# Minibinder edits against a Centruroides Simiate-like protein

The target is the protein Simiate-like from Centruroides, possibly a single domain of it.

Target sequence: MVDAVDFESVLRSKRILNDLPTVTERYFDGRYVKEIQGKLAEEYVLFHSNRICVITLAPMHPILTEKKTVTSVDFKIGEVSRLQNQVSGKWKRGGQQLKQHSQLCEIHCNDNSVYAVYSCVYGRLVEVNENLLEKPHLLTEKTWSEGYIAIVLPPLGSSDVQKNALK

Starting minibinder: MKELTLEELEEIMEELLEKMEKAAGKGNKAEVIYIFELYNELTEENEEYKDGNSDLFVKFFKIYIKFVDQ

Folding the sequences together gives this model.
Amino acid sequence: MVDAVDFESVLRSKRILNDLPTVTERYFDGRYVKEIQGKLAEEYVLFHSNRICVITLAPMHPILTEKKTVTSVDFKIGEVSRLQNQVSGKWKRGGQQLKQHSQLCEIHCNDNSVYAVYSCVYGRLVEVNENLLEKPHLLTEKTWSEGYIAIVLPPLGSSDVQKNALK
Amino acid sequence: MKELTLEELEEIMEELLEKMEKAAGKGNKAEVIYIFELYNELTEENEEYKDGNSDLFVKFFKIYIKFVDQ
């Protein structure tokens, strides 16, 4: 366009029409996972254009749809603690190896329900969100931002393949 | 046709991260979001970062999510 667009007019129009995509929506592609090996997942995997995946709950997860209160998040899976994961360098050497069905944590709710959270993607665990230990409410209040569950790094060249294999 | 080396690009990214950290410390949400946007645009234009620097991504992302509303 040769002439400048009136930004304020454009922004007003977007607000009326339910508005500009967030940076998250522009740079992350979401994929929904209903089940892992026949078990309930209801997870939403955010694929970043640089290969990294962020693991979150999906909007239809029972915790969200039944409006449950999360009382704790437990990152210990048997004898392995996802909190004791160690990676280093810009290529994240080390770290726990994950399969799609690897469990990342258990979420405990006030009605005594317990939900397993799975990686859904094959790769190395970069980190889990340690803030969920002290602030479990973030899972329901900031589900796709501060309430993320884990960051996973797929092997080089596999991220697009894994993304395209999911819905 | 690289006008910048990977080392020069990496230096730019580290400067952006430092600026983002300062903006976050001041509570300047608009600047935090703007800098994350610049980081993403730079990685889109430079395929080696698109596939490679997860350490920088984690640092930028963890600042960004503190300032994003759901």
């Amino acid at each position: 366009m040769v002439d400048a667009v009136d930004f304020e007019s454009v922004l007003r129009s977007k607000r009326i029409l339910n508005d500009l995509p967030t940076v998250t929506e522009r740079y992350f592609d979401g994929r929904y996972v209903k089940e892992i090996q026949g078990k309930l997942a209801e997870e939403y995997v955010l694929f970043h254009s640089n290969r990294i995946c962020v693991i979150t709950l999906a909007p239809m997860h029972p915790i969200l749809t039944e409006k449950k209160t999360v009382t704790s998040v437990d990152f210990k899976i048997g004898e392995v603690s996802r909190l004791q994961n160690q990676v280093s360098g810009k290529w994240k050497r080390g770290g726990q190896q994950l399969k799609q069905h690897s469990q990342l944590c258990e979420i405990h709710c006030n009605d005594n329900s317990v939900y397993a959270v799975y990686s859904c993607v094959y790769g190395r665990l970069v980190e889990v969100n340690e803030n969920l230990l002290e602030k479990p409410h973030l899972l329901t209040e900031k589900t796709w931002s501060e309430g993320y569950i884990a960051i996973v790094l797929p092997p080089l060249g596999s991220s697009d393949v894994q993304k395209n294999a999911l819905k | 046709m690289k006008e910048l080396t990977l080392e020069e690009l990496e230096e730019i990214m580290e400067e952006l991260l430092e600026k983002m950290e300062k903006a976050a410390g001041k509570g300047n949400k608009a600047e935090v979001i703007y800098i994350f946007e610049l980081y993403n645009e730079l990685t889109e234009e430079n395929e080696e970062y698109k596939d490679g620097n997860s350490d920088l991504f984690v640092k930028f992302f963890k600042i960004y999510i503190k300032f994003v509303d759901q």

All structures and binding outcomes described here come from computation, and none has been measured.

## The junction of binder helices 2 and 3

The first mutant changes E to Q at position 37, K to M at position 50 and S to M at position 54, and predicted affinity rises. In helix 3, K50 only grazes the target, whereas M50 lies against target N50, I52 and L153. M54 trades the serine's contacts for target V87, R124, V126 and L153. In helix 2, Q37 gives up a salt bridge to target R26, and the binder settles into a new position. Covering nonpolar surface with methionine plausibly helps, though no edit is isolated. This mutant becomes the current lead.

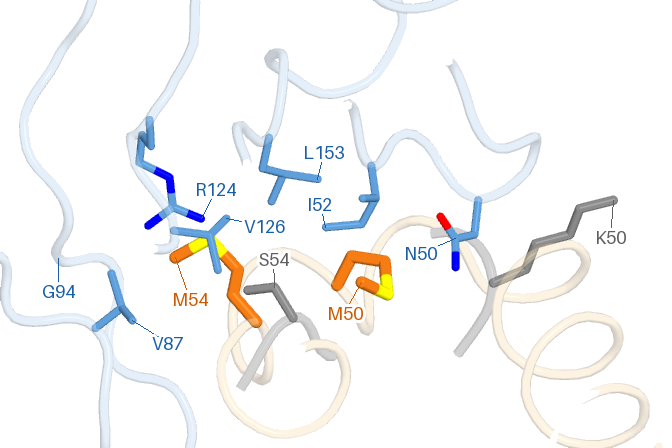
S to M at 54 and K to M at 50, with old side chains gray, new ones orange, and target residues including N50, I52, V87, V126 and L153 blue. These views use one predicted model apiece and draw its polar contacts as dashes; the text counts only contacts that most of the models share.

Changing E to F at position 44, M to L at position 50 and D to V at position 69 is predicted to impair binding severely. F44 cannot keep the glutamate's hydrogen bond to target S49, and the shorter L50 no longer reaches target L153. In the terminal loop, V69 loses the aspartate's hydrogen bond to the backbone of target V23. The binder moves, perhaps because two polar anchors disappear together. The lead is retained.

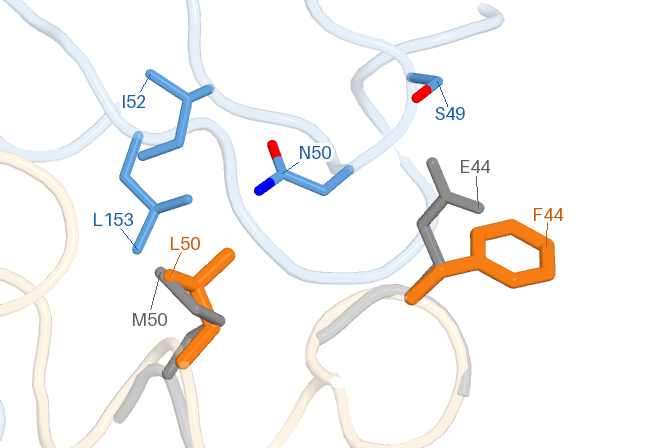
M to L at 50 and E to F at 44 near target S49, N50, I52 and L153, with the old binder superimposed on the new pose.

With L to M at position 6, F to H at position 57 and D to Y at position 69, the next mutant comes out far behind in the prediction. In the lead, L6 touches target W91, F57 rests against target I52 and I151, and D69 bonds to the target backbone. The mutant cannot be placed reliably, so its contacts are unknown. A polar histidine between two isoleucines is one possible cause.

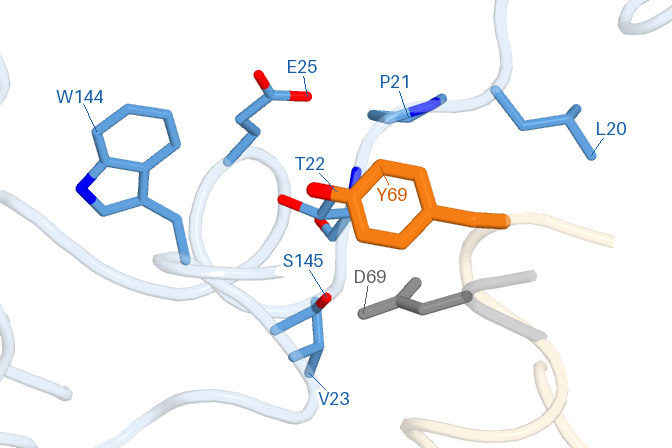
D to Y at 69 near target T22, V23 and S145, with the mutant superimposed on the lead's pose.

The combination of F to L at position 36, D to Y at position 51 and N to Q at position 53 is expected to hurt greatly. D51 forms salt bridges with target R51, R93 and R124. The neutral tyrosine loses all three and lies by target L153 and L156 in a rearranged complex. L36 keeps target V23 but loses Y27, while position 53 stays marginal. Removing the acid from an arginine cluster is the likeliest explanation.

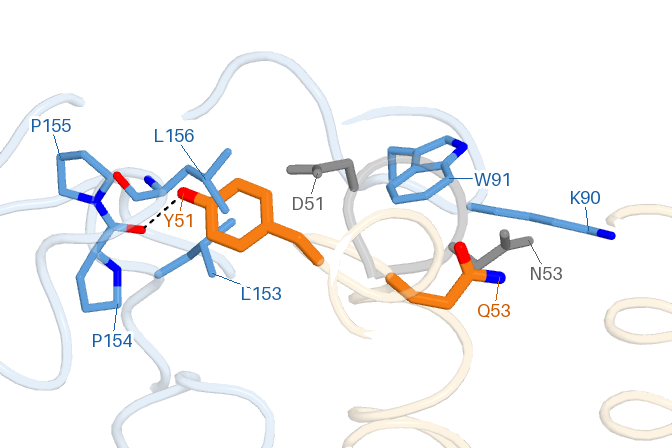
D to Y at 51 and N to Q at 53 near target K90, W91, L153 and L156, with the old binder superimposed on the new pose.

Changing N to S at position 40, E to T at position 44 and M to S at position 54 is predicted to improve binding. S40 and T44 preserve the hydrogen bonds to target H48 and S49 with smaller side chains. The restored S54 touches only target V126, so the methionine's broad contact appears dispensable. Binder F57 gains target F28, although D51 loses its salt bridge to target R124. Smaller residues may let the helices seat better. All three edits enter the current lead.

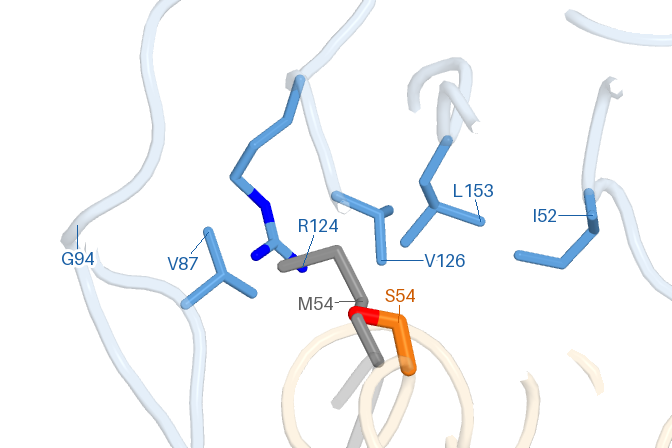
M to S at 54 among target I52, V87, R124, V126 and L153.

## Helix 3 and the target's strands and loops

Predicted affinity falls with F to N at position 57, K to Q at position 66 and Q to H at position 70. F57 fits among target F28, I52 and I151, whereas the small, polar asparagine only brushes I52. Positions 66 and 70 are peripheral in both models, which suggests that the missing ring accounts for the decline.

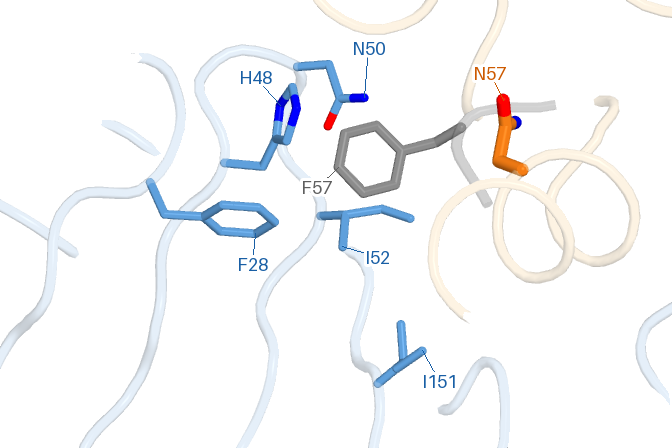
F to N at 57 beside target F28, H48, I52 and I151.

A mutant carrying T to N at position 44, F to I at position 61 and K to H at position 62 comes out behind in the prediction. N44 still bonds to target S49. I61 keeps target F28 and picks up V23, but loses V54 and Y148. H62 replaces a salt bridge to target E127 with hydrogen bonds to E127 and Y148. Either the lost aromatic surface or the lost charge could be responsible.

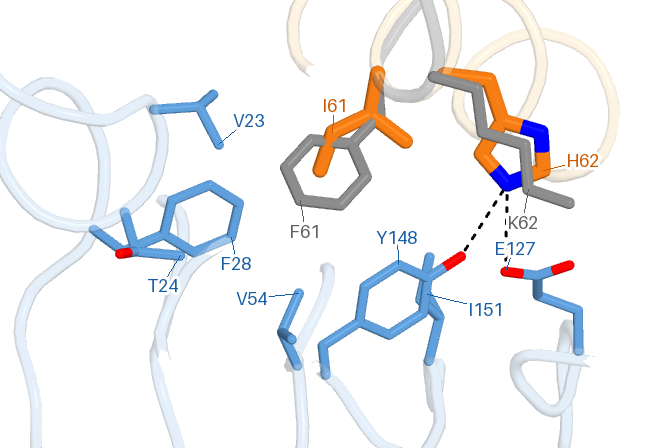
F to I at 61 and K to H at 62 near target F28, V54, E127 and Y148.

The single edit I to V at position 65 is predicted to strengthen binding. One carbon shorter, valine retains target S145 and E146 while releasing V23 and Y148. Meanwhile, binder Y64 gains a hydrogen bond to the backbone of target T24, and binder K66 comes against target E146. Reduced bulk probably lets this end of helix 3 sit more comfortably. V65 joins the current lead.

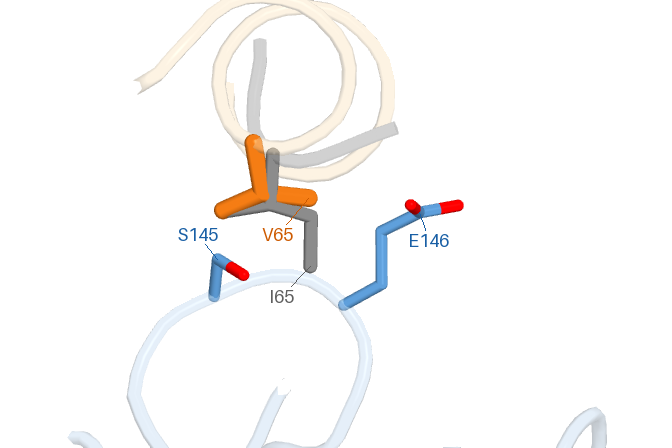
I to V at 65 beside target S145 and E146, with the old binder superimposed on the new pose.

## Target Y27 and the arginine cluster

Changing Q to A at position 37 leaves predicted affinity essentially unchanged. The glutamine leans on target Y27, while alanine only skims target V23 and Y27. That contact apparently contributes little, and the lead keeps Q37.

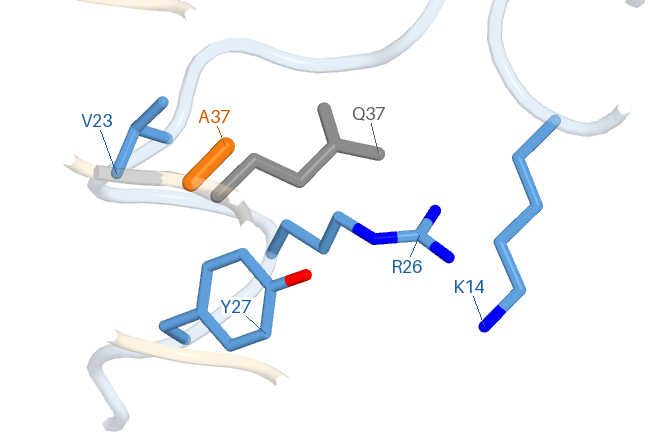
Q to A at 37 near target V23, R26 and Y27.

The edits L to A at position 38, E to R at position 48 and D to E at position 51 together make little difference to predicted binding. Position 38 has no persistent target contact, and position 48 stays at the fringe near target L156. E51 reproduces the aspartate's salt bridge to target R51 and backbone hydrogen bond to target R124, so a longer acid seems tolerable. These edits are not adopted.

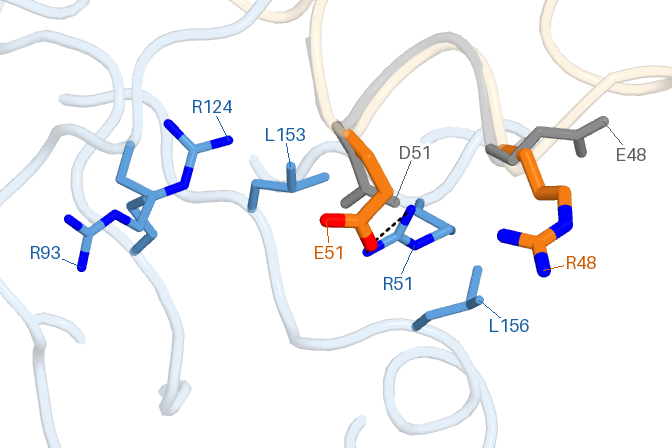
D to E at 51 and E to R at 48 near target R51, R93, R124 and L156.

Combining S to Y at position 40, D to G at position 51 and F to W at position 57 is predicted to weaken binding drastically. No dependable arrangement of the complex emerges, so any explanation rests on the lead. Tyrosine may crowd the space beside target Y27 and H48, glycine removes the charge facing target R51, and tryptophan enlarges a ring already surrounded by target residues.

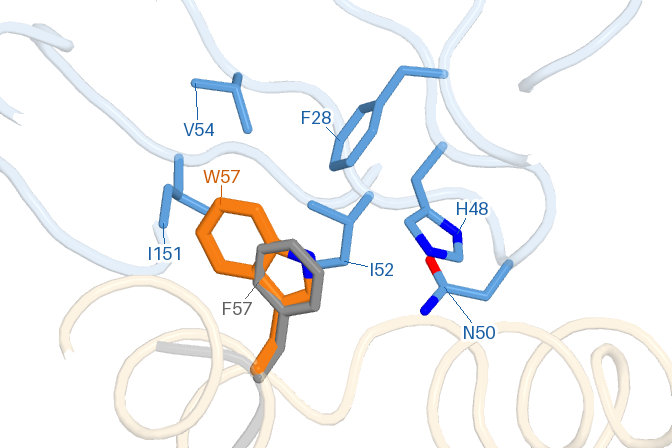
F to W at 57 among target F28, H48, I52, V54 and I151, with the mutant superimposed on the lead's pose.

The mutant with E to R at position 3, Q to A at position 37 and G to E at position 52 comes out ahead in the prediction. G52 hardly meets the target, but E52 forms a salt bridge with target R93, adding a second acid opposite the arginines. Position 3 makes no lasting contact, and A37, which again loosens the contact with target Y27, was neutral alone. E52 is therefore the most plausible contributor. The current lead takes all three edits.

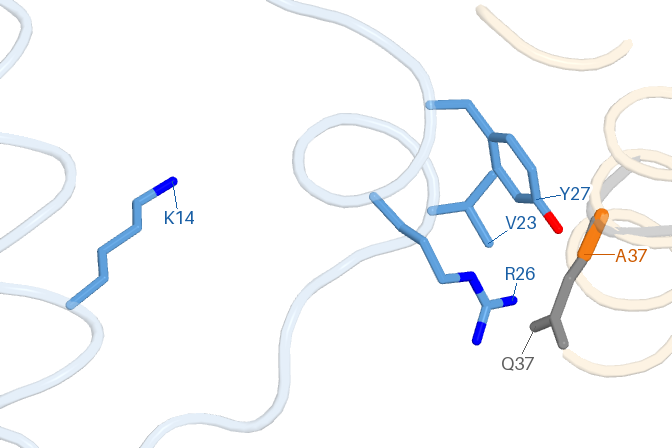
Q to A at 37 beside target V23, R26 and Y27.

## The aromatic contacts

Predicted affinity falls steeply with F to I at position 36, D to E at position 51 and Y to N at position 64. F36 covers target V23 and F28, whereas I36 makes only glancing contacts. N64 bonds to target R26 but loses the tyrosine's hydrogen bonds to the side chain and backbone of target T24. E51 keeps the salt bridge to target R51, though not the one the lead has regained with R124. The binder is displaced, and since E51 was tolerated earlier, the two lost rings are the stronger suspects.

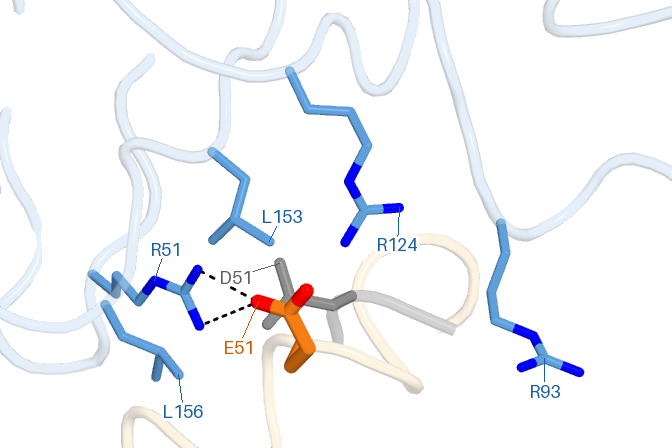
D to E at 51 facing target R51, R93 and R124.

Changing E to A at position 10, F to L at position 36 and E to K at position 41 is expected to hurt. A10, in helix 1, cannot maintain the salt bridge to target K92. L36 reaches target V23 but not F28, and K41 loses the glutamate's hydrogen bond to target Y27. Each edit removes an interaction, so their shares cannot be separated.

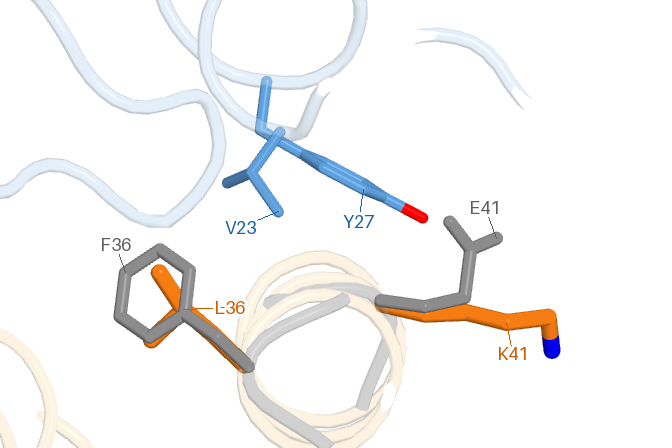
E to K at 41 and F to L at 36 near target V23 and Y27, with the old binder superimposed on the new pose.

Tested alone, F to W at position 57 is predicted to impair binding. Tryptophan keeps target F28, H48, I52 and I151 and adds V54, but the salt bridge between binder E52 and target R93 disappears. The larger ring may nudge helix 3 out of its preferred seat, so extra contact need not mean a better fit.

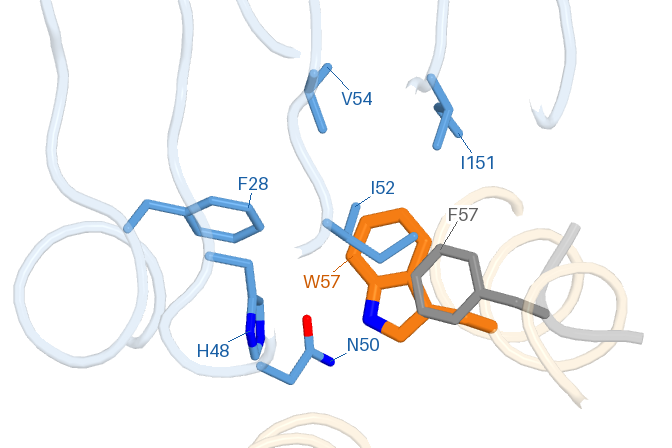
F to W at 57 surrounded by target F28, H48, I52, V54 and I151.

With M to T at position 50, F to V at position 61 and Q to T at position 70, predicted affinity falls sharply. T50 still meets target I52 and L153 and bonds to the backbone of target N50. V61, however, is too small to maintain the ring's contacts with target F28, V54 and Y148, and T70 loses hydrogen bonds to the backbone of target T143 and W144. The E52 salt bridge also goes. Shortening these side chains probably loosens helix 3 along its length.

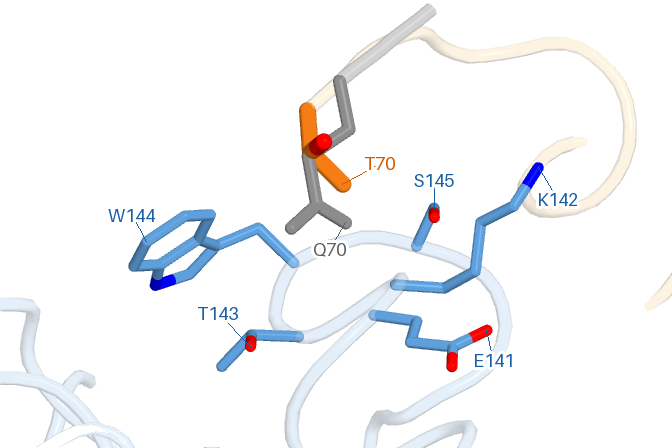
Q to T at 70 beside target K142, T143 and W144.

## What the target wants from a binder

The best design is the current lead, which has a confidently modelled interface and far higher predicted affinity than the start. It carries E to R at position 3, E to A at 37, N to S at 40, E to T at 44, K to M at 50, G to E at 52 and I to V at 65.

Final sequence: MKRLTLEELEEIMEELLEKMEKAAGKGNKAEVIYIFALYSELTTENEEYMDENSDLFVKFFKIYVKFVDQ

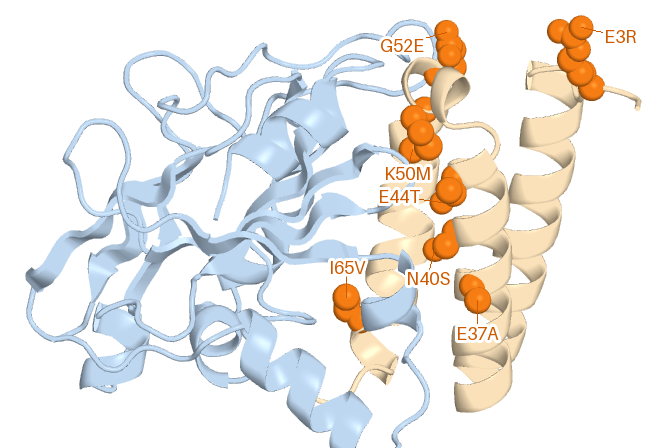
The final complex, with the target pale blue, the binder pale orange and side chains that differ from the start as orange spheres.

The predictions favor an aromatic core, with phenylalanines at binder positions 36, 57 and 61 gathered around target F28, and tyrosine at 64 bonding to target T24. Methionine at 50 suits the nonpolar surface of target I52 and L153. Small hydroxyl-bearing residues at 40 and 44 satisfy target H48 and S49, and valine is preferred to isoleucine at 65.

Around this core, the models favor complementary charge: acids at binder positions 51 and 52 for target R51, R93 and R124, glutamate at 10 for target K92, and lysine at 62 for target E127 and E130. Binder E41 and Q70 add hydrogen bonds at the edges. Most of these preferences are inferred from grouped edits, and only positions 37, 57 and 65 are tested alone.

The predictions argue against shrinking the core rings, enlarging F57 to tryptophan, placing bulky aromatics at 40 or 44, removing the acid at 51, and replacing D69 with valine or tyrosine.